The target was a GAF domain-containing protein.

Target sequence: MSADAGNDRRRKGSSMAQTIAPAASAAPRPDPAVAELLQSVVDTARAIFGAQASSVMLLDAAAGELAFEAVSGQGQEFLVGRRFPAGRGIAGWVAASGEPMVVDDLRDSASFDRDIAESTGYVPDALMAAPLVRGDRVLGVLEVLDPSPQARSGLPELDLLGLFARQAAVALHVLTAHTPRPAPDVPDARDAPDAPDGPSRTELLRLLAEARRLLGE

Starting minibinder: SRLERLLRVLERWLRAAGSAQEIADAIAEFLFQYGRRFGRLARRLMRGRLTRREIREIISEIERRV

Predicted starting complex, target first:
Amino acid sequence: MSADAGNDRRRKGSSMAQTIAPAASAAPRPDPAVAELLQSVVDTARAIFGAQASSVMLLDAAAGELAFEAVSGQGQEFLVGRRFPAGRGIAGWVAASGEPMVVDDLRDSASFDRDIAESTGYVPDALMAAPLVRGDRVLGVLEVLDPSPQARSGLPELDLLGLFARQAAVALHVLTAHTPRPAPDVPDARDAPDAPDGPSRTELLRLLAEARRLLGE
Amino acid sequence: SRLERLLRVLERWLRAAGSAQEIADAIAEFLFQYGRRFGRLARRLMRGRLTRREIREIISEIERRV
Repeated sequence: MSADAGNDRRRKGSSMAQTIAPAASAAPRPDPAVAELLQSVVDTARAIFGAQASSVMLLDAAAGELAFEAVSGQGQEFLVGRRFPAGRGIAGWVAASGEPMVVDDLRDSASFDRDIAESTGYVPDALMAAPLVRGDRVLGVLEVLDPSPQARSGLPELDLLGLFARQAAVALHVLTAHTPRPAPDVPDARDAPDAPDGPSRTELLRLLAEARRLLGE
Repeated sequence: SRLERLLRVLERWLRAAGSAQEIADAIAEFLFQYGRRFGRLARRLMRGRLTRREIREIISEIERRV
């Protein structure tokens, strides 16, 4: 019985075969010291939180993308260098908000991109994520996947991940040979009241009314 | 404040939403971060296959509890 020979198609791309390097050839090469720092960050976070896996993604704001720069967890090394839109997923929410996030049951997250997770060969049930924040800039996102139940039991553990991510952000900034003035506004505490204050309540109600309007009558 | 930043993200996602389910998803994610007491309403928004009317009804219930 002969093999299927119907899949021998050729792709013709010779019109794009210029000797000039593609525009993306200016993409930064990883600095070995930066790669070593970020790998230490994910290994340490994985250990501290008892997680099955950990990753750090850096934000390429010009491209609107997050890129995996380091991962910890058996069989996950192939993720380094993969990129995805920064406007999607739990990491996208963290990068956009600048706020850490815990999801105890990923079935409860509309933002979790299960197709991306399945492509990695590991689909977590829970995660914690925190932004790498320096001043008012988000440099990236640190995630821990399937942290131990103790590690995800409350806000103190999420605060700890946030502090660690902030420390990693400072170290990353120093390694890029940049000596910024200290940011005047370090991330605030997570102990906001359950009920919004007057202006925040008004803005929330405005956004909910706008959502109803977008849904029509 | 943290709440102010979350509200700006919600507004951005509502502006980018191209479907009723994307609107529902944006609100559900905000609610998971805003206050755990809205968890049931957030899960209802995420079930999918909701009509636009059903989503509006859930939003109205959220408004009453804010």

All structures and binding effects described here were computed predictions, and none was measured in an experiment.

## Variant 1: position 59

In terms of predicted binding, changing the binder's Ile59 to Glu was a step backward from the reference (the best design so far, initially the starting one). Ile59, on helix 4, had rested against target Leu208 and Arg212, and the variant could not be placed reliably. A carboxylate probably suited that leucine poorly, despite the nearby arginine.

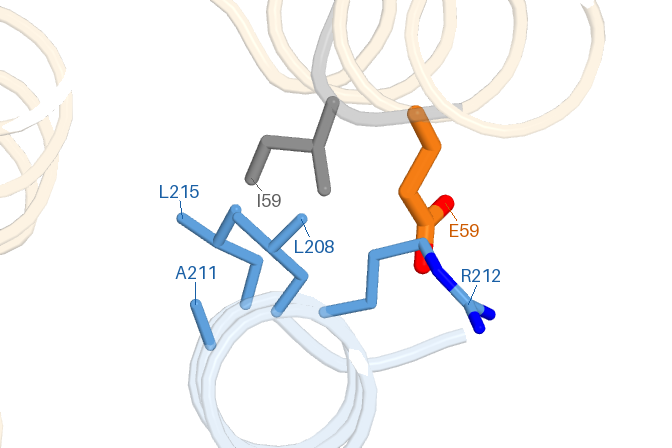
Ile59 to Glu overlaid on the reference pose, with the old side chain gray, the new one orange, and target residues including Leu208 and Arg212 blue. In every panel, a dashed line is a polar contact in that particular model; the text goes by what most predictions agree on, which may be fewer bonds.

## Variant 2: position 12

The Arg12 to Ala variant looked like neither a better nor a worse predicted binder than the reference. Arg12, on helix 1, had only grazed target Ala96, and alanine made no lasting contact. The pose shifted, but there was apparently little to lose here.

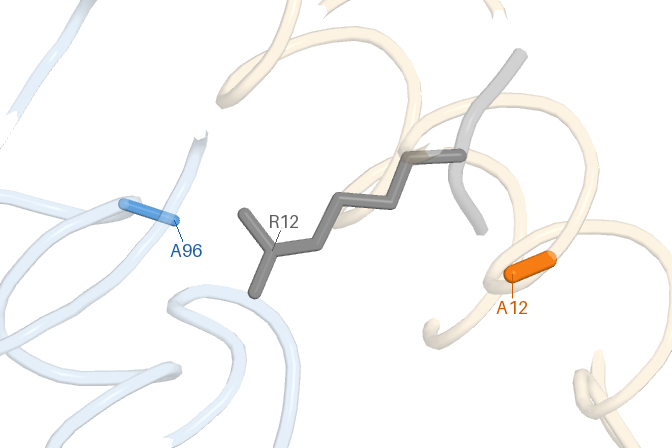
Arg12 to Ala beside target Ala96.

## Variant 3: position 56

Compared with the reference, the Arg56 to Leu variant was expected to bind about as tightly. This helix 4 edit removed a positive charge near target Arg212 and kept contact with Leu215, but gave up a hydrogen bond to the target's Gly216 backbone. The effects may have cancelled.

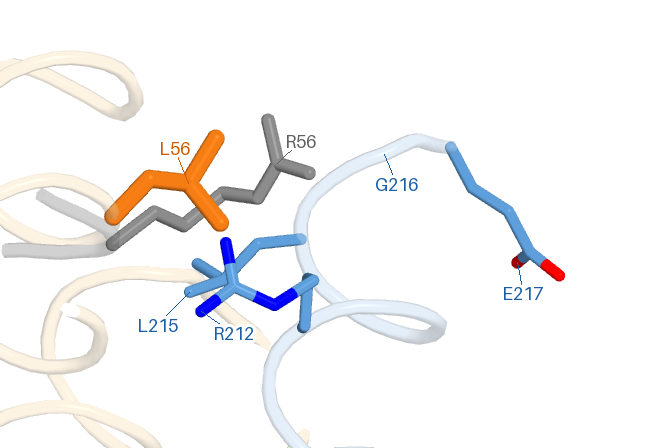
Arg56 to Leu with target Arg212, Leu215 and Gly216.

## Variant 4: positions 2 and 25

In a word, the prediction for Arg2 to Tyr with Asp25 to Gly was worse. Arg2 had formed a salt bridge with target Glu99, and Asp25 had touched target Ala110. No dependable pose emerged. Losing the bridge or loosening helix 2 with glycine could each have been responsible.

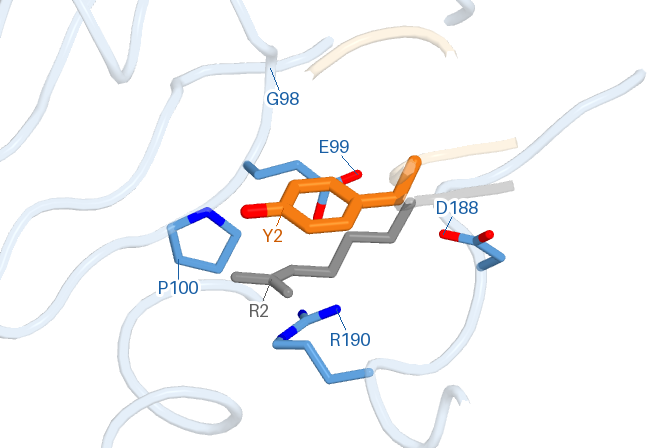
Arg2 to Tyr overlaid on the reference pose near target Glu99 and Pro100.

## Variant 5: positions 10 and 25

For modelled binding, Leu10 to Ala with Asp25 to Leu was a step down from the reference. The variant's placement was uncertain. Alanine may have left a gap where Leu10 met target Leu207, though the edit beside target Ala110 could also have mattered.

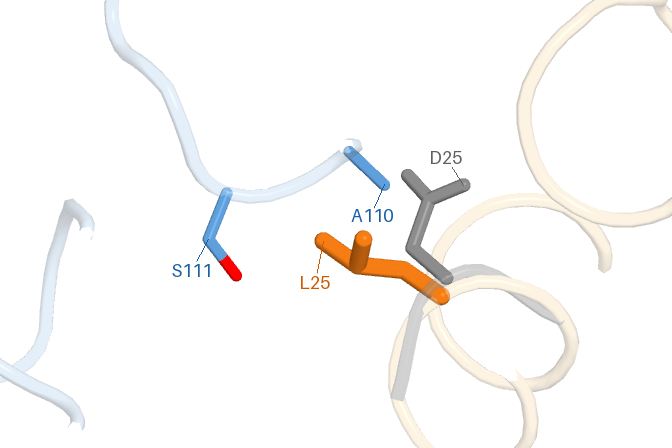
Asp25 to Leu overlaid on the reference pose beside target Ala110 and Ser111.

## Variant 6: positions 32 and 59

The variant combining Phe32 to Tyr and Ile59 to Trp looked like a worse predicted binder than the reference. It had no convincing pose. Phe32 had made no consistent target contact, so I suspected that tryptophan was too bulky beside target Leu208, but neither edit was tried alone.

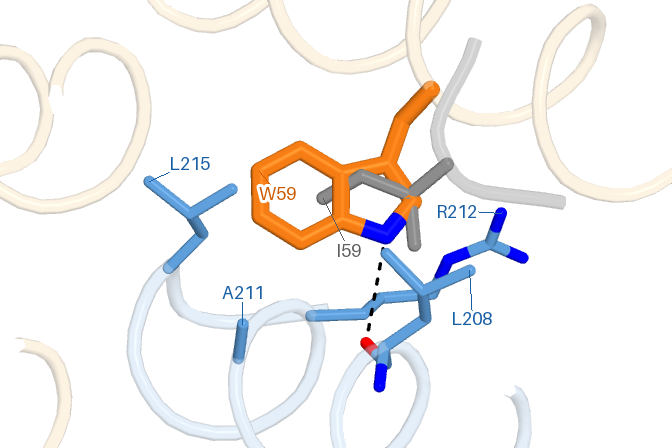
Ile59 to Trp with target Leu208, Ala211, Arg212 and Leu215.

## Variant 7: position 34

The Tyr34 to Met variant was expected to hold the target about as tightly as the reference. Methionine, on helix 2, kept the contact with target Pro196 but lost the hydrogen bond to the Asp194 backbone. That bond was perhaps dispensable, or offset by a new salt bridge between binder Glu22 and target Arg88.

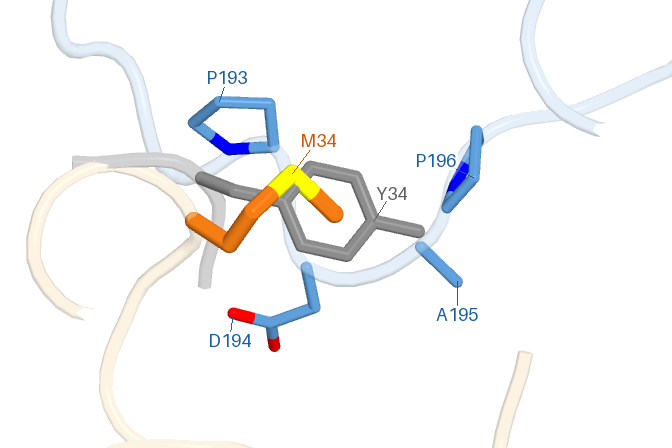
Tyr34 to Met near target Asp194 and Pro196, with the old binder overlaid on the new pose.

## Variant 8: positions 59 and 63

My one-word summary of the prediction for Ile59 to Glu with Glu63 to Arg was worse. Glu63 had paired with target Arg212, which arginine would likely repel, and no reliable pose was found. Since Glu59 had already been unfavorable alone, the second edit's share remained unclear.

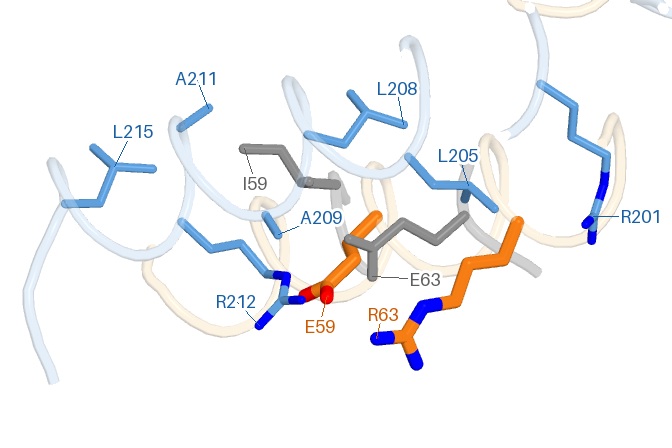
Ile59 to Glu and Glu63 to Arg overlaid on the reference pose near target Leu205, Leu208 and Arg212.

## Variant 9: position 29

In terms of predicted binding, Glu29 to Met was a large improvement, and this variant became the reference. Glu29, on helix 2, had touched target Trp93 and Ser111 and hydrogen-bonded to Ser109. Methionine instead nestled among target Gly89, Ile90, Trp93 and Met101. That largely nonpolar patch plausibly preferred a flexible hydrophobic chain to a carboxylate, which is costly to strip of water.

Nearby, binder Trp13 gained contacts with target Arg88 and Gly92, while binder Ile23 and Ile27 lost theirs with target Ala211 and Leu208, respectively.

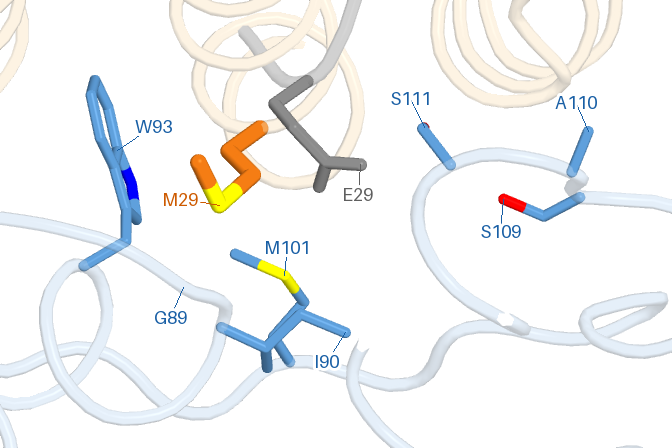
Glu29 to Met with target Gly89, Ile90, Trp93, Met101 and Ser109.

## Variant 10: positions 29 and 30

The variant with Met29 to Tyr and Phe30 to Asp looked like a far worse predicted binder than the new reference. It could not be docked with confidence. Phe30 had lain against target Trp93 and Leu204, an unlikely home for a charge, and rigid tyrosine may not have fitted methionine's space.

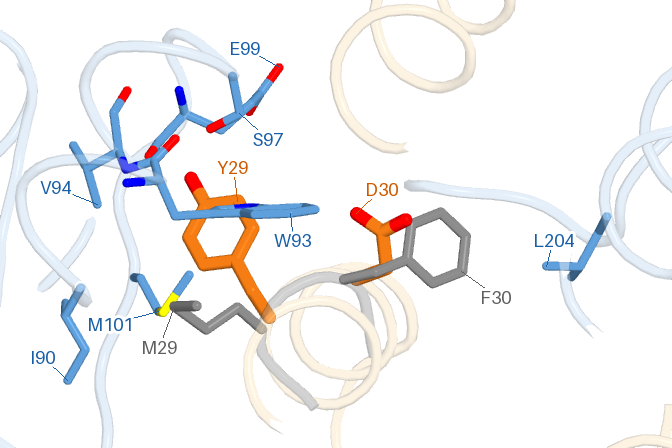
Met29 to Tyr and Phe30 to Asp overlaid on the reference pose near target Trp93, Met101 and Leu204.

## Variant 11: positions 13 and 52

With Trp13 to Gln and Arg52 to Lys, the design was expected to bind more weakly than the reference. Trp13, on helix 1, had spread across target Gly87, Arg88, Gly92 and Trp93, whereas glutamine reached only Trp93. On helix 4, lysine lost arginine's hydrogen bonds to the backbone of target Leu214 and Leu215. Either loss could have contributed.

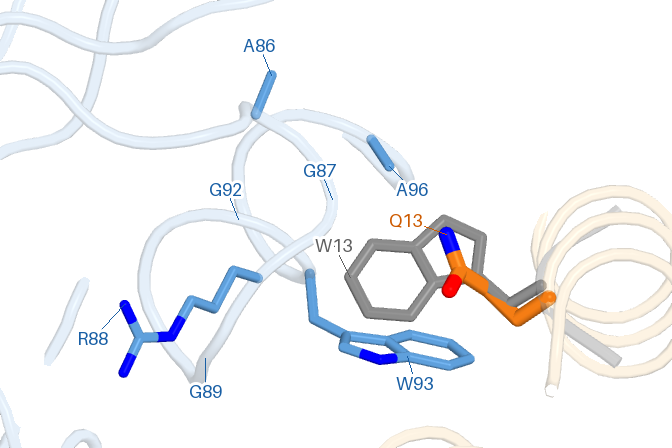
Trp13 to Gln with target Gly87, Arg88, Gly92 and Trp93.

## Variant 12: positions 13 and 46

The computed verdict on Trp13 to Gln with Met46 to Ala was, in a word, worse. Glutamine again touched only target Trp93. Alanine, on helix 3, lost contact with target Ile90 but added backbone hydrogen bonds to Ala110 and Ser111. The repeat cast suspicion on Gln13 without isolating it.

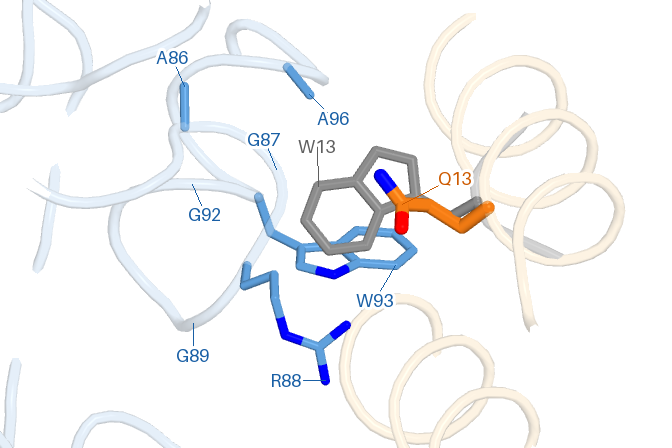
Trp13 to Gln beside target Arg88, Gly92 and Trp93.

## Variant 13: position 32

For predicted binding, Phe32 to Arg was neither a gain nor a loss, so the reference stayed. Arginine, on helix 2, preserved the contacts Phe32 now made with target Met101 and Val103, and added a salt bridge to Asp105. Competition from water may explain why that bridge brought no clear benefit.

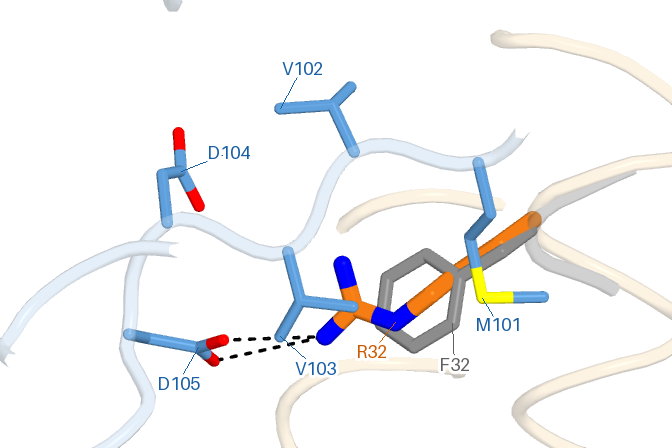
Phe32 to Arg with target Met101, Val103 and Asp105.

## Variant 14: positions 46 and 56

The variant pairing Met46 to Leu with Arg56 to Glu looked level with the reference in the predictions. Leucine lost contact with target Ile90 but kept the backbone hydrogen bond to Ser109. Glutamate still lay against target Arg212 and Leu215, without forming a salt bridge. Both positions seemed tolerant.

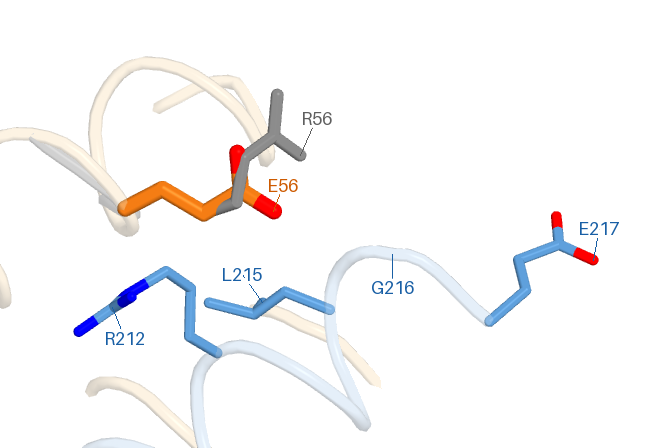
Arg56 to Glu with target Arg212, Leu215, Gly216 and Glu217.

## Variant 15: positions 13 and 21

Trp13 to Leu with Gln21 to Asn was expected to bind far more weakly than the reference. Leucine retained only the contact with target Trp93, and binder Met29 lost touch with target Gly89. Gln21 had merely brushed target Ser111, so the likelier cause was losing tryptophan's broad ring, a shape well suited to lying over glycines.

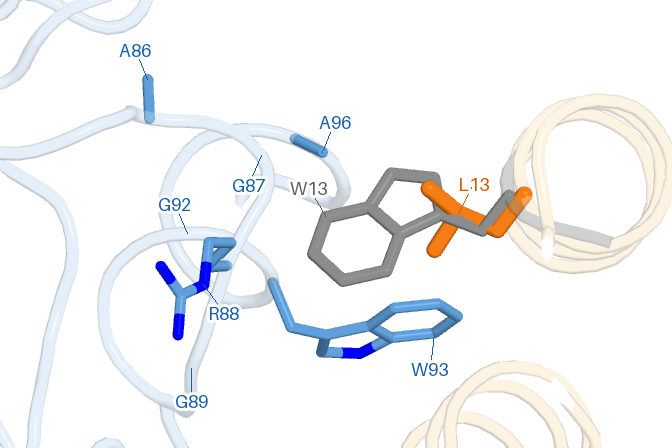
Trp13 to Leu with target Gly87, Arg88, Gly92 and Trp93.

## Variant 16: positions 23 and 62

One word covered the prediction for Ile23 to Met with Ile62 to Tyr: worse. Met23, on helix 2, kept target Leu215 but lost Leu214, and Tyr62, on helix 4, gave up target Leu208. Binder Leu10 and Leu14 also lost contact with target Leu207, suggesting a poorer fit along that whole target helix.

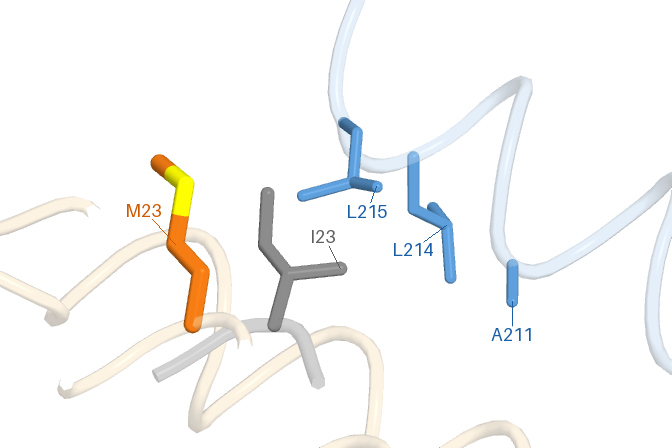
Ile23 to Met with target Ala211, Leu214 and Leu215.

## Variant 17: positions 26 and 29

In modelled binding, Ala26 to Glu with Met29 to Trp was a large step backward from the reference. No trustworthy pose emerged. Ala26 had just reached target Trp93, so both enlarged side chains may have crowded that region, with glutamate also bringing a charge.

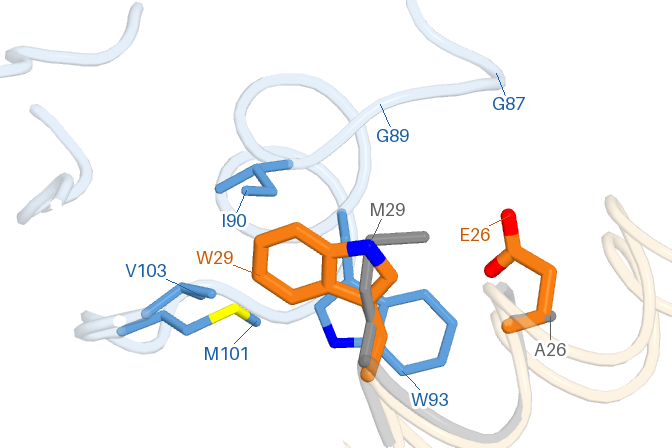
Ala26 to Glu and Met29 to Trp overlaid on the reference pose near target Ile90, Trp93 and Met101.

## Variant 18: positions 32 and 33

The variant with Phe32 to Arg and Gln33 to Asn looked like a better predicted binder than the reference, and replaced it. Arg32 again paired with target Asp105. The shorter Asn33 kept hydrogen bonds to target Trp93 and the Pro100 backbone, but lost those to Ser97 and the Glu99 backbone. Binder Val9 gained contact with target Ser97, as did binder Gln21 and Met46 with target Ala110.

Because Arg32 alone had been neutral, the gain probably came from Asn33 or from the pairing. The contacts did not clearly explain it.

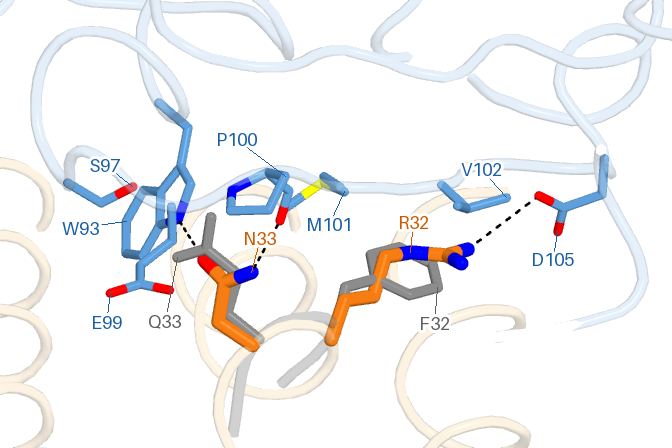
Phe32 to Arg and Gln33 to Asn with target Trp93, Pro100, Met101 and Asp105.

## What the predictions favored

The best design carried Glu29 to Met, Phe32 to Arg and Gln33 to Asn. It was predicted to bind far better than the start, with a confidently modelled interface.

Final sequence: SRLERLLRVLERWLRAAGSAQEIADAIAMFLRNYGRRFGRLARRLMRGRLTRREIREIISEIERRV

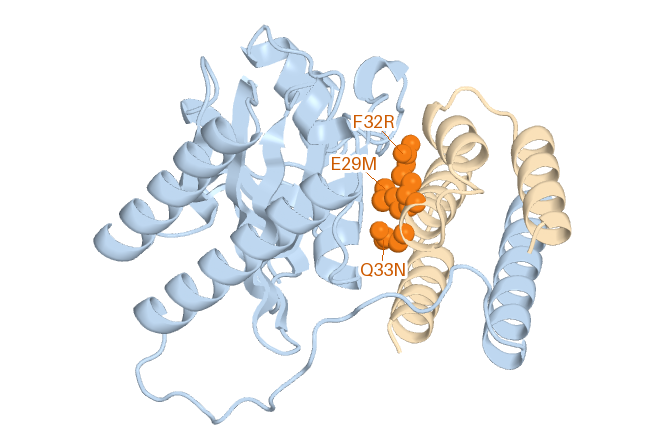
The final complex, with the target pale blue, the binder pale orange, and side chains that differ from the start as orange spheres.

Around target Trp93, the predictions favored a flexible hydrophobic methionine at binder position 29, the clearest single gain. They also appeared to favor the aromatic binder residues Trp13 and Phe30, although those were edited only in pairs. At the edge of this patch, they preferred a short amide at binder position 33 together with Arg32, which reached target Asp105.

Along the target helix running through Leu204 to Leu215, the favored design kept aliphatic side chains at binder positions 7, 10, 14, 23, 59 and 62. It also retained salt bridges from binder Glu63 to target Arg212 and, elsewhere, from binder Arg2 to target Glu99. Binder positions 12, 34 and 56 tolerated the edits tried.

The predictions argued against glutamate at binder position 59. More tentatively, they disfavored acids at 26 or 30, bulky aromatics at 29, 59 or 62, and smaller replacements for Trp13.